# An antibody Fv against the F subunit of a vacuolar-type ATPase

A proline at the start of a short helix marked this site on the F subunit of a vacuolar H+-transporting two-sector ATPase from Gammaproteobacteria. Around it lay a pair of arginines, a lysine and an acidic loop.

Target sequence: MSIPHYIGDADTAAALRLAGVQVYVPGEDEDAEALFQQRLAETDFLLLGTAFARRLPPQTLKAALQAGQPLVAVIPDVLGREDFIGESVRLRRELGWGSTT

Starting Fv: VH: QVQLVESGGGVVKPGGSLRVSCVVSGFTFREYAMHWVRQAPGKGLEWVSSIYPDSSYINYAESVKGRFTISRDNAKNSLYLQMNSLRAEDTAVYYCARLDFEFGLTYWFDPWGQGTLVTVSS VL: QAVVTQPPSVSGAPGQRVIISCTGSGSNIGADNDVHWYQQLPGTAPKLLIYGNNKRPSGVPDRFSGSKSGTSASLAITGLQAEDEADYYCQSDTSDNTYVFGGGTKLTVL

Binding was never measured, and all structures and outcomes described here were computed. Binder residues are marked HC (heavy chain) or LC (light chain), and unmarked residues belong to the target. Numbering runs sequentially along each chain.

At the start, that proline, Pro58, touched HC Tyr52 and HC Tyr107, while Arg54, Arg55 and Lys62 paired with binder carboxylates. Each new design was built on, and compared with, the best so far, called the working design.

## The contacts around Pro58

For the HC Tyr107→Gln variant, binding probably deteriorated. The CDR-H3 tyrosine had rested against Pro58 and Lys62. Glutamine could not be placed reliably, so the loss of a broad ring against those side chains was only a plausible cause. The substitution was dropped.

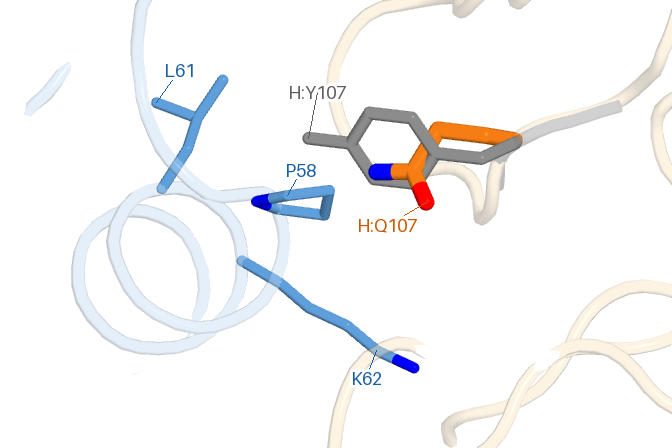
HC Tyr107→Gln beside Pro58, Leu61 and Lys62, with the old side chain gray, the new one orange and target residues blue. Dashes in these pictures mark polar contacts in a single prediction; the description keeps to bonds found in a majority of the models.

Following HC Tyr57→Met, the Fv was predicted to bind about as strongly as before. Both side chains lay against Pro57 from CDR-H2, suggesting that a flexible nonpolar group could stand in for the ring. The working design kept its tyrosine.

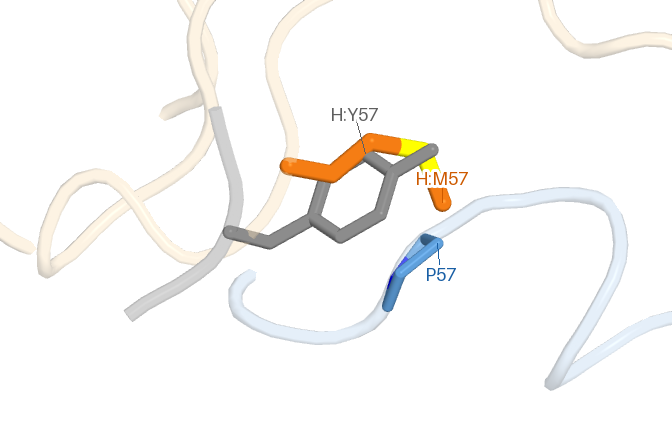
HC Tyr57→Met beside Pro57.

Introducing LC Ser95→Asp was expected to leave binding essentially intact. The backbone of this CDR-L3 serine had hydrogen-bonded to Gln59, whereas aspartate only grazed that residue. The bond apparently mattered little, and the substitution was not adopted.

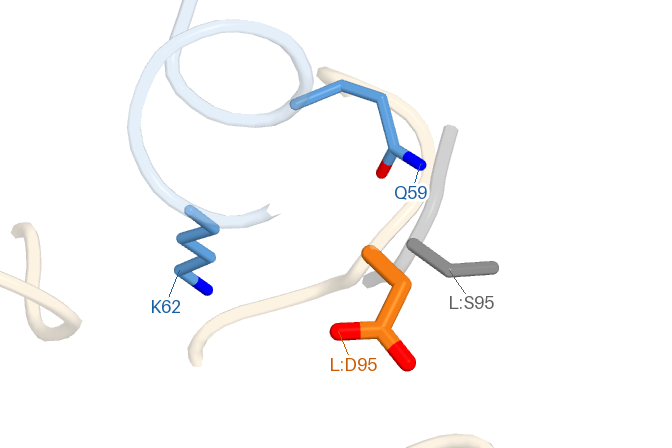
LC Ser95→Asp near Gln59 and Lys62, with the old binder laid onto the new pose.

With HC Tyr52→Leu/HC Phe101→Arg in place, predicted binding fell. The CDR-H2 tyrosine had covered Arg55 through Pro58, and the CDR-H3 phenylalanine had met Thr50, Ala53 and Arg54. Neither replacement could be positioned with confidence. Losing either ring, or bringing a positive charge near Arg54, could have been responsible, and both rings were retained.

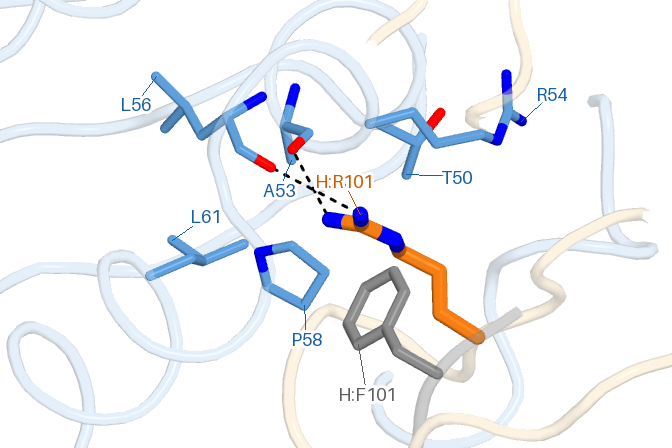
HC Phe101→Arg among target residues including Thr50, Ala53 and Arg54.

## The acidic loop and the rim of the site

HC Ser56→His was tried, and modelled binding rose sharply. Serine in CDR-H2 had scarcely reached Asp31, but histidine packed against it, and LC Asp32 gained a backbone hydrogen bond to Lys62. The larger, polar imidazole probably suited the acidic loop by spanning a gap that serine left open. This became the working design.

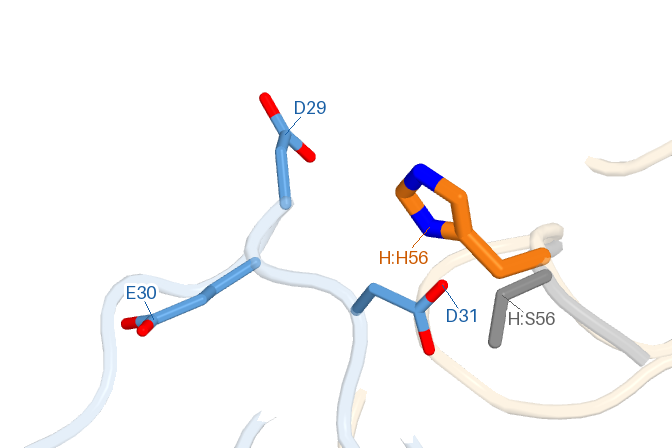
HC Ser56→His beside Asp29, Glu30 and Asp31, with the old binder laid onto the new pose.

Introducing HC Phe103→Asp/LC Ser95→Lys increased the predicted affinity. In the working design, the CDR-H3 phenylalanine had only brushed Leu65, and aspartate made similarly faint contact with Leu65 and Val74. Lysine, like serine, hardly met Gln59, and the bond from LC Asp32 to Lys62 disappeared. The contacts did not explain the gain, but both substitutions were carried forward.

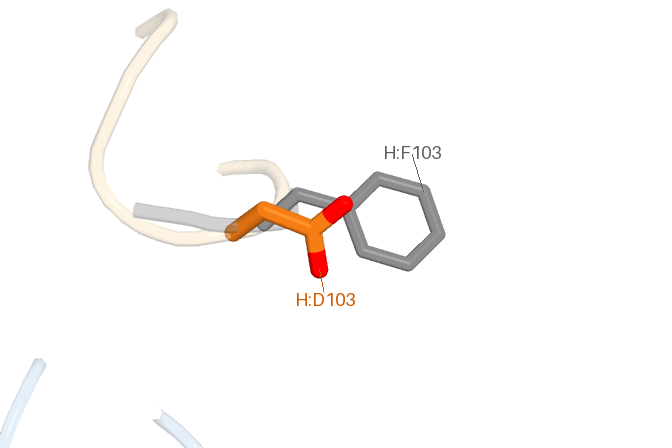
HC Phe103→Asp, with no target residue close enough to be drawn.

## The proline pair and its surroundings

For the HC Tyr57→Ile/HC Leu105→Tyr/LC Asn97→Phe variant, binding probably deteriorated severely. Isoleucine still met Pro57, and the new CDR-H3 tyrosine kept the Leu65 contact while adding a backbone hydrogen bond to Lys62. Phenylalanine in CDR-L3, however, could not reproduce asparagine's hydrogen bond to the Gln59 backbone, and HC Asp54 lost its hold on Asp29, Glu30 and Ala32. These losses may have outweighed the gain, and the design was discarded.

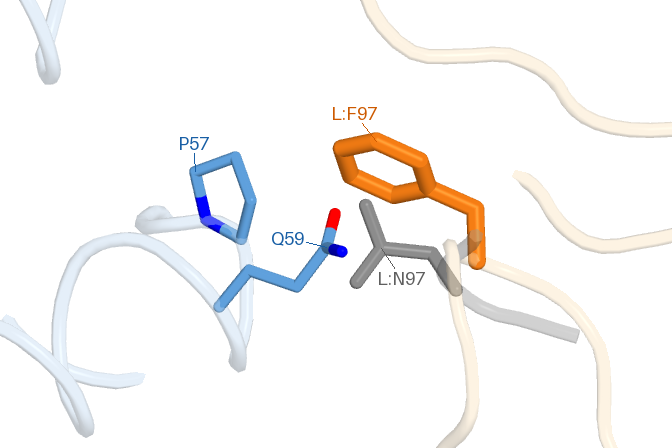
LC Asn97→Phe beside Pro57 and Gln59, with the old binder laid onto the new pose.

Following HC Tyr52→Phe/HC Tyr107→Pro, the Fv was predicted to bind more weakly. Phenylalanine preserved the packing along Leu56, Pro57 and Pro58. The new proline reached Pro58 but not Lys62, and HC Leu105 came away from Leu65. Proline may have reshaped CDR-H3, although its effect was not isolated. Neither substitution was kept.

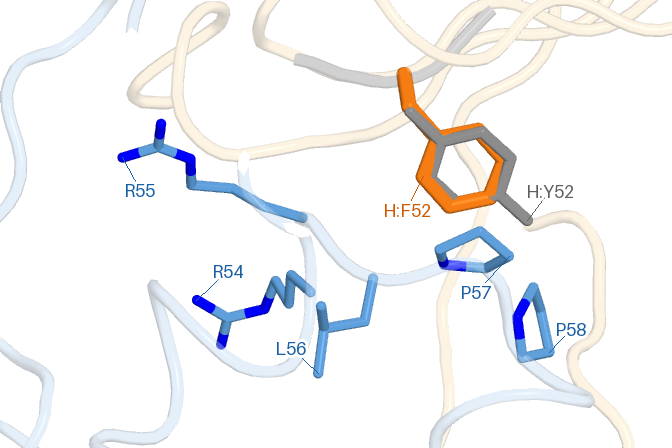
HC Tyr52→Phe along the target segment from Arg54 to Pro58.

Introducing HC His56→Ser/HC Leu99→Ile/LC Asn28→Asp was expected to lower binding greatly. The reversion removed the packing against Asp31, and HC Tyr52 lost Leu56 and Pro57. Neither the CDR-H3 isoleucine nor the CDR-L1 aspartate made a stable target contact. The result fitted the earlier benefit of histidine, though the other changes could have contributed, and the working design stood.

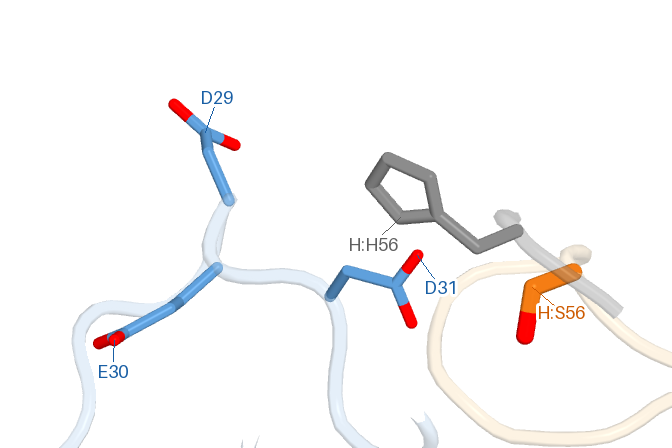
HC His56→Ser near Asp29, Glu30 and Asp31.

With HC Tyr52→Gln/HC Asp54→Glu/HC His56→Ser in place, computed binding fell. Glutamine and serine found hydrogen bonds to the target backbone, but gave up packing on the two prolines and Asp31, respectively. The longer glutamate lost aspartate's salt bridge to Arg55 and approached the like charge of Glu28. The new bonds seemingly could not compensate, and this version of CDR-H2 was set aside.

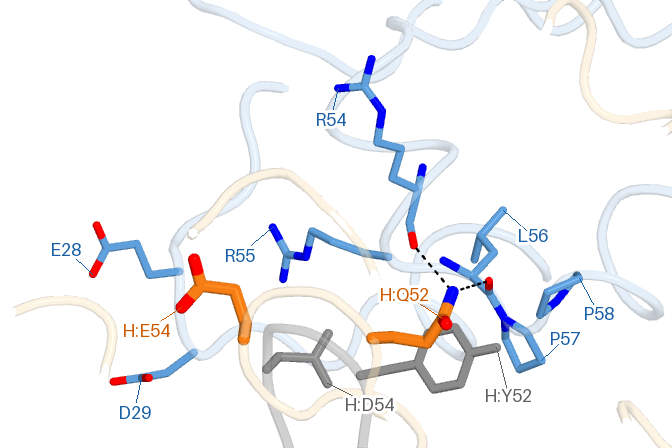
HC Tyr52→Gln/HC Asp54→Glu with Glu28, Asp29 and the segment from Arg54 to Pro58.

HC Ala33→Leu/LC Asp32→Val was tried, and modelled binding dropped steeply. Alanine in CDR-H1 had only skimmed Arg54. Leucine reached Pro58, while HC Tyr57 lost its packing on Pro57 and LC Asn97 its packing on Pro58. Valine in CDR-L1 stayed at the fringe of Lys62 but lacked a complementary charge. Crowding or the missing carboxylate might have explained the decline, and both changes were dropped.

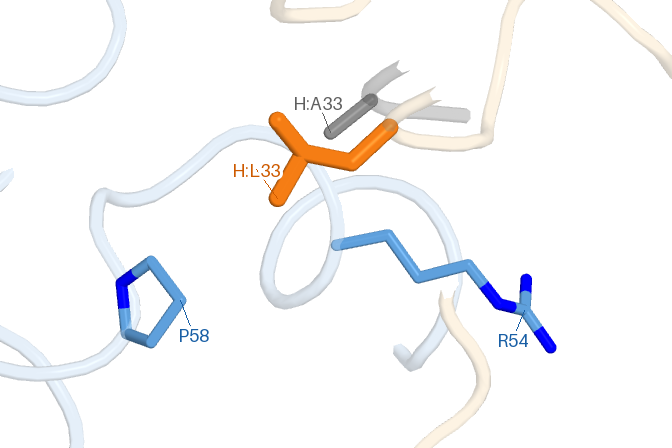
HC Ala33→Leu beside Arg54 and Pro58.

Introducing HC Leu99→Glu/LC Lys95→Ser/LC Tyr99→Trp increased the predicted affinity. Tryptophan in CDR-L3 settled against Pro58, which the smaller tyrosine had hardly reached. Glutamate lay at the edge of Arg54, and the restored serine remained peripheral. LC Thr94 gained contacts with Pro58 and Lys62, and HC Asp103 with Val74, although some others lapsed, including a hydrogen bond from HC Tyr32 to Arg54. Fuller coverage of the proline was a reasonable explanation, but no single change could be credited. All three entered the working design.

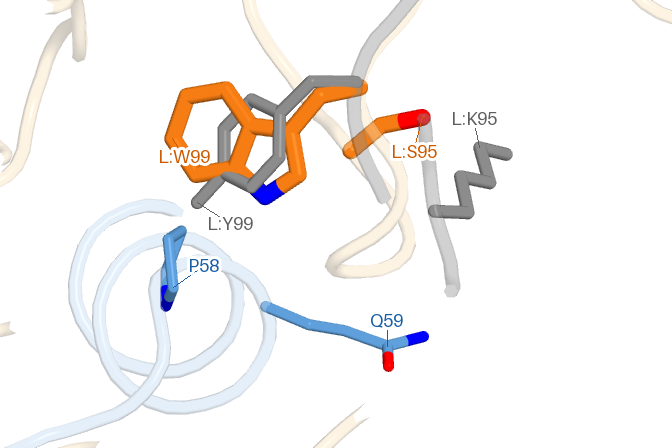
LC Tyr99→Trp/LC Lys95→Ser beside Pro58 and Gln59.

## The Lys62 helix and the arginine pair

For the HC Leu105→Gln/HC Tyr107→Phe/LC Asn97→Met variant, binding probably deteriorated markedly. Glutamine packed against Leu65, but phenylalanine held only Pro58, without Lys62, and methionine lost the hydrogen bond to the Gln59 backbone. HC Arg30 and HC Asp54 also lost packing on the acidic loop. The polar groups of tyrosine and asparagine may have helped to align the Fv, and the design was not kept.

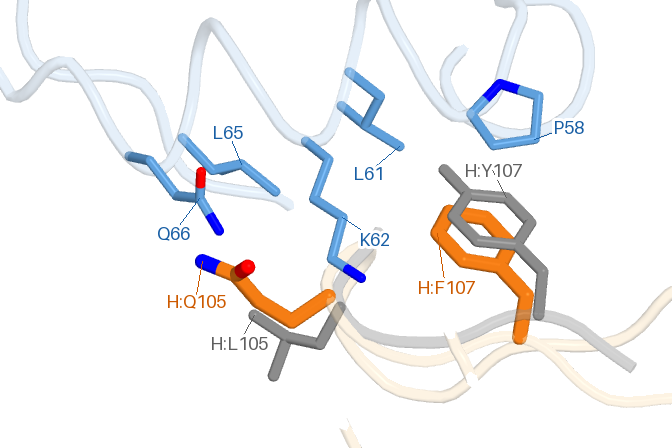
HC Tyr107→Phe/HC Leu105→Gln near Pro58, Leu61, Lys62, Leu65 and Gln66.

Following HC Asp54→Ser, the Fv was predicted to bind more weakly. Aspartate had linked two parts of the target, forming a salt bridge to Arg55 while touching Asp29 and Glu30 and hydrogen-bonding to the Ala32 backbone. Serine kept Asp29 and bonded to the Glu28 backbone, but a neutral hydroxyl could not supply the ion pair. The aspartate, apparently useful despite its acidic neighbours, stayed.

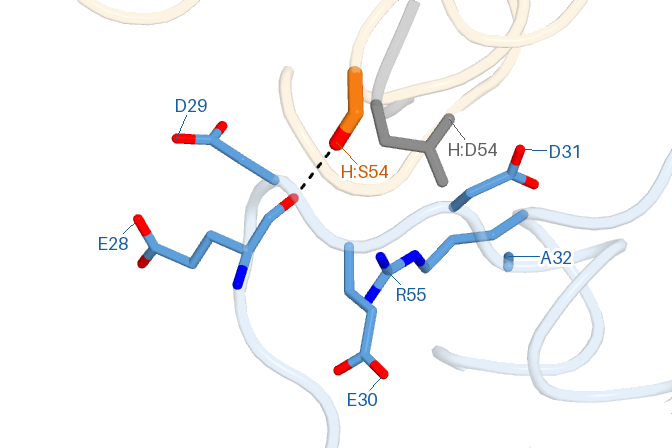
HC Asp54→Ser with Arg55 and the segment from Glu28 to Ala32.

Introducing HC Glu99→Asp/HC Gly104→Glu/LC Thr94→Tyr was expected to lower binding greatly. In CDR-H3, the shorter aspartate made no lasting contact, while the new glutamate reached Leu65 and Val74. Tyrosine met Pro58 and Gln59 but lost threonine's backbone hydrogen bond to Lys62. Across the interface, HC Asp54 lost its salt bridge to Arg55 and neared the like-charged Asp31, suggesting that added bulk had shifted the Fv. None of the three was adopted.

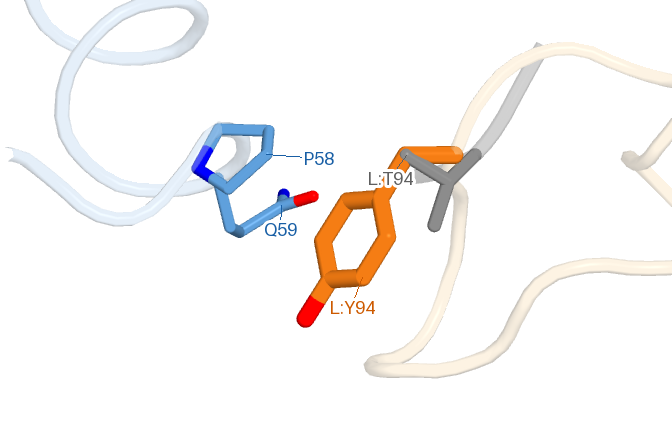
LC Thr94→Tyr beside Pro58 and Gln59, with the old binder laid onto the new pose.

With HC Phe101→Tyr/HC Leu105→Lys/LC Asn33→Ser in place, predicted binding fell. Tyrosine retained the ring's contacts and added a hydrogen bond to the Thr50 backbone, but HC Asp100 lost its salt bridge to Arg54. Lysine brought a positive charge near Lys62, and the CDR-L1 serine lost asparagine's faint contact with that residue. Poorer charge pairing was a possible cause, and the working design was unchanged.

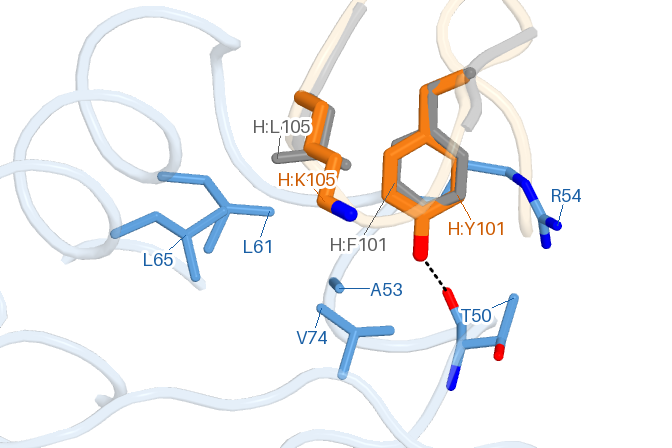
HC Phe101→Tyr/HC Leu105→Lys among target residues including Thr50, Arg54 and Leu65.

## The turn from Leu56 to Gln59

HC Tyr52→Met was tried, and modelled binding dropped. Methionine lay along Arg55, Leu56 and Pro57 but missed Pro58, and packing elsewhere on Glu30 and Val74 was lost. A flexible chain seemed a poor substitute for a flat ring here, so tyrosine was retained.

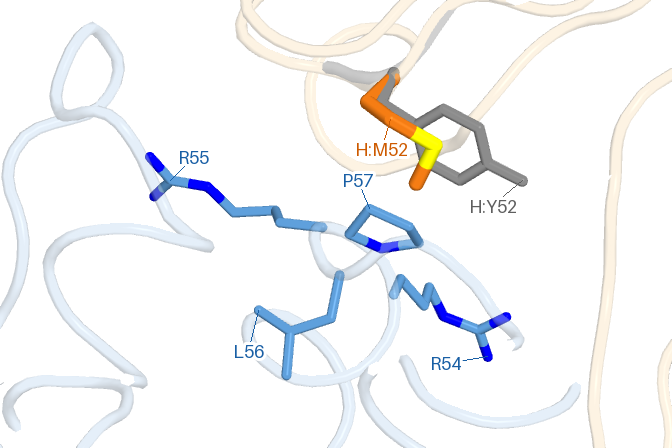
HC Tyr52→Met along Arg54 to Pro57, with the old binder laid onto the new pose.

Introducing LC Ser95→Arg left the predicted affinity about the same. Arginine, like serine, only brushed Gln59, and a new backbone hydrogen bond from HC Leu105 to Lys62 brought no evident benefit. The position appeared to tolerate either charge, and serine stayed.

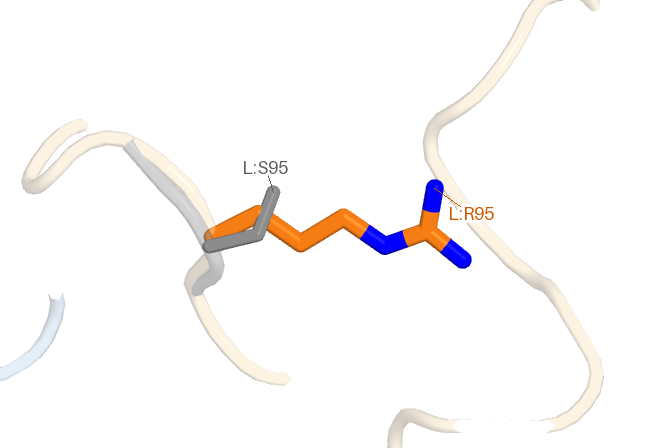
LC Ser95→Arg, with no target residue near enough to be drawn.

## The interface as a whole

The best design carried HC Ser56→His/HC Leu99→Glu/HC Phe103→Asp/LC Tyr99→Trp. It was predicted to bind far better than the starting Fv, through a confidently modelled interface.

Final Fv: VH: QVQLVESGGGVVKPGGSLRVSCVVSGFTFREYAMHWVRQAPGKGLEWVSSIYPDSHYINYAESVKGRFTISRDNAKNSLYLQMNSLRAEDTAVYYCAREDFEDGLTYWFDPWGQGTLVTVSS VL: QAVVTQPPSVSGAPGQRVIISCTGSGSNIGADNDVHWYQQLPGTAPKLLIYGNNKRPSGVPDRFSGSKSGTSASLAITGLQAEDEADYYCQSDTSDNTWVFGGGTKLTVL

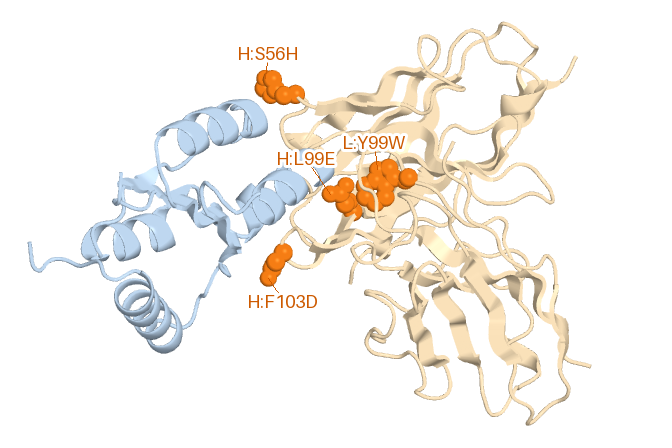
The final complex, with the target pale blue, the binder pale orange and side chains that differ from the start as orange spheres.

The predictions favored aromatic rings around Pro58, supplied by HC Tyr52, HC Tyr107 and LC Trp99, although the tryptophan was tested only in combination. At the acidic loop they favored HC His56 against Asp31 and the short carboxylate of HC Asp54 paired with Arg55. Combined substitutions gave less direct support for the ring of HC Phe101 against the Arg54 helix and the amide of LC Asn97 at the Gln59 backbone. The carboxylates of HC Asp100 and LC Asp93 completed the charge pairing with Arg54 and Lys62.

LC position 95 accepted varied polar side chains, and HC position 57 accepted methionine. The predictions argued against removing the rings around Pro58 or loosening the hold of CDR-H2 on the acidic loop and, less certainly, against enlarging HC Ala33, HC Gly104 or LC Thr94. A new local contact often failed to improve predicted binding when these established contacts were lost.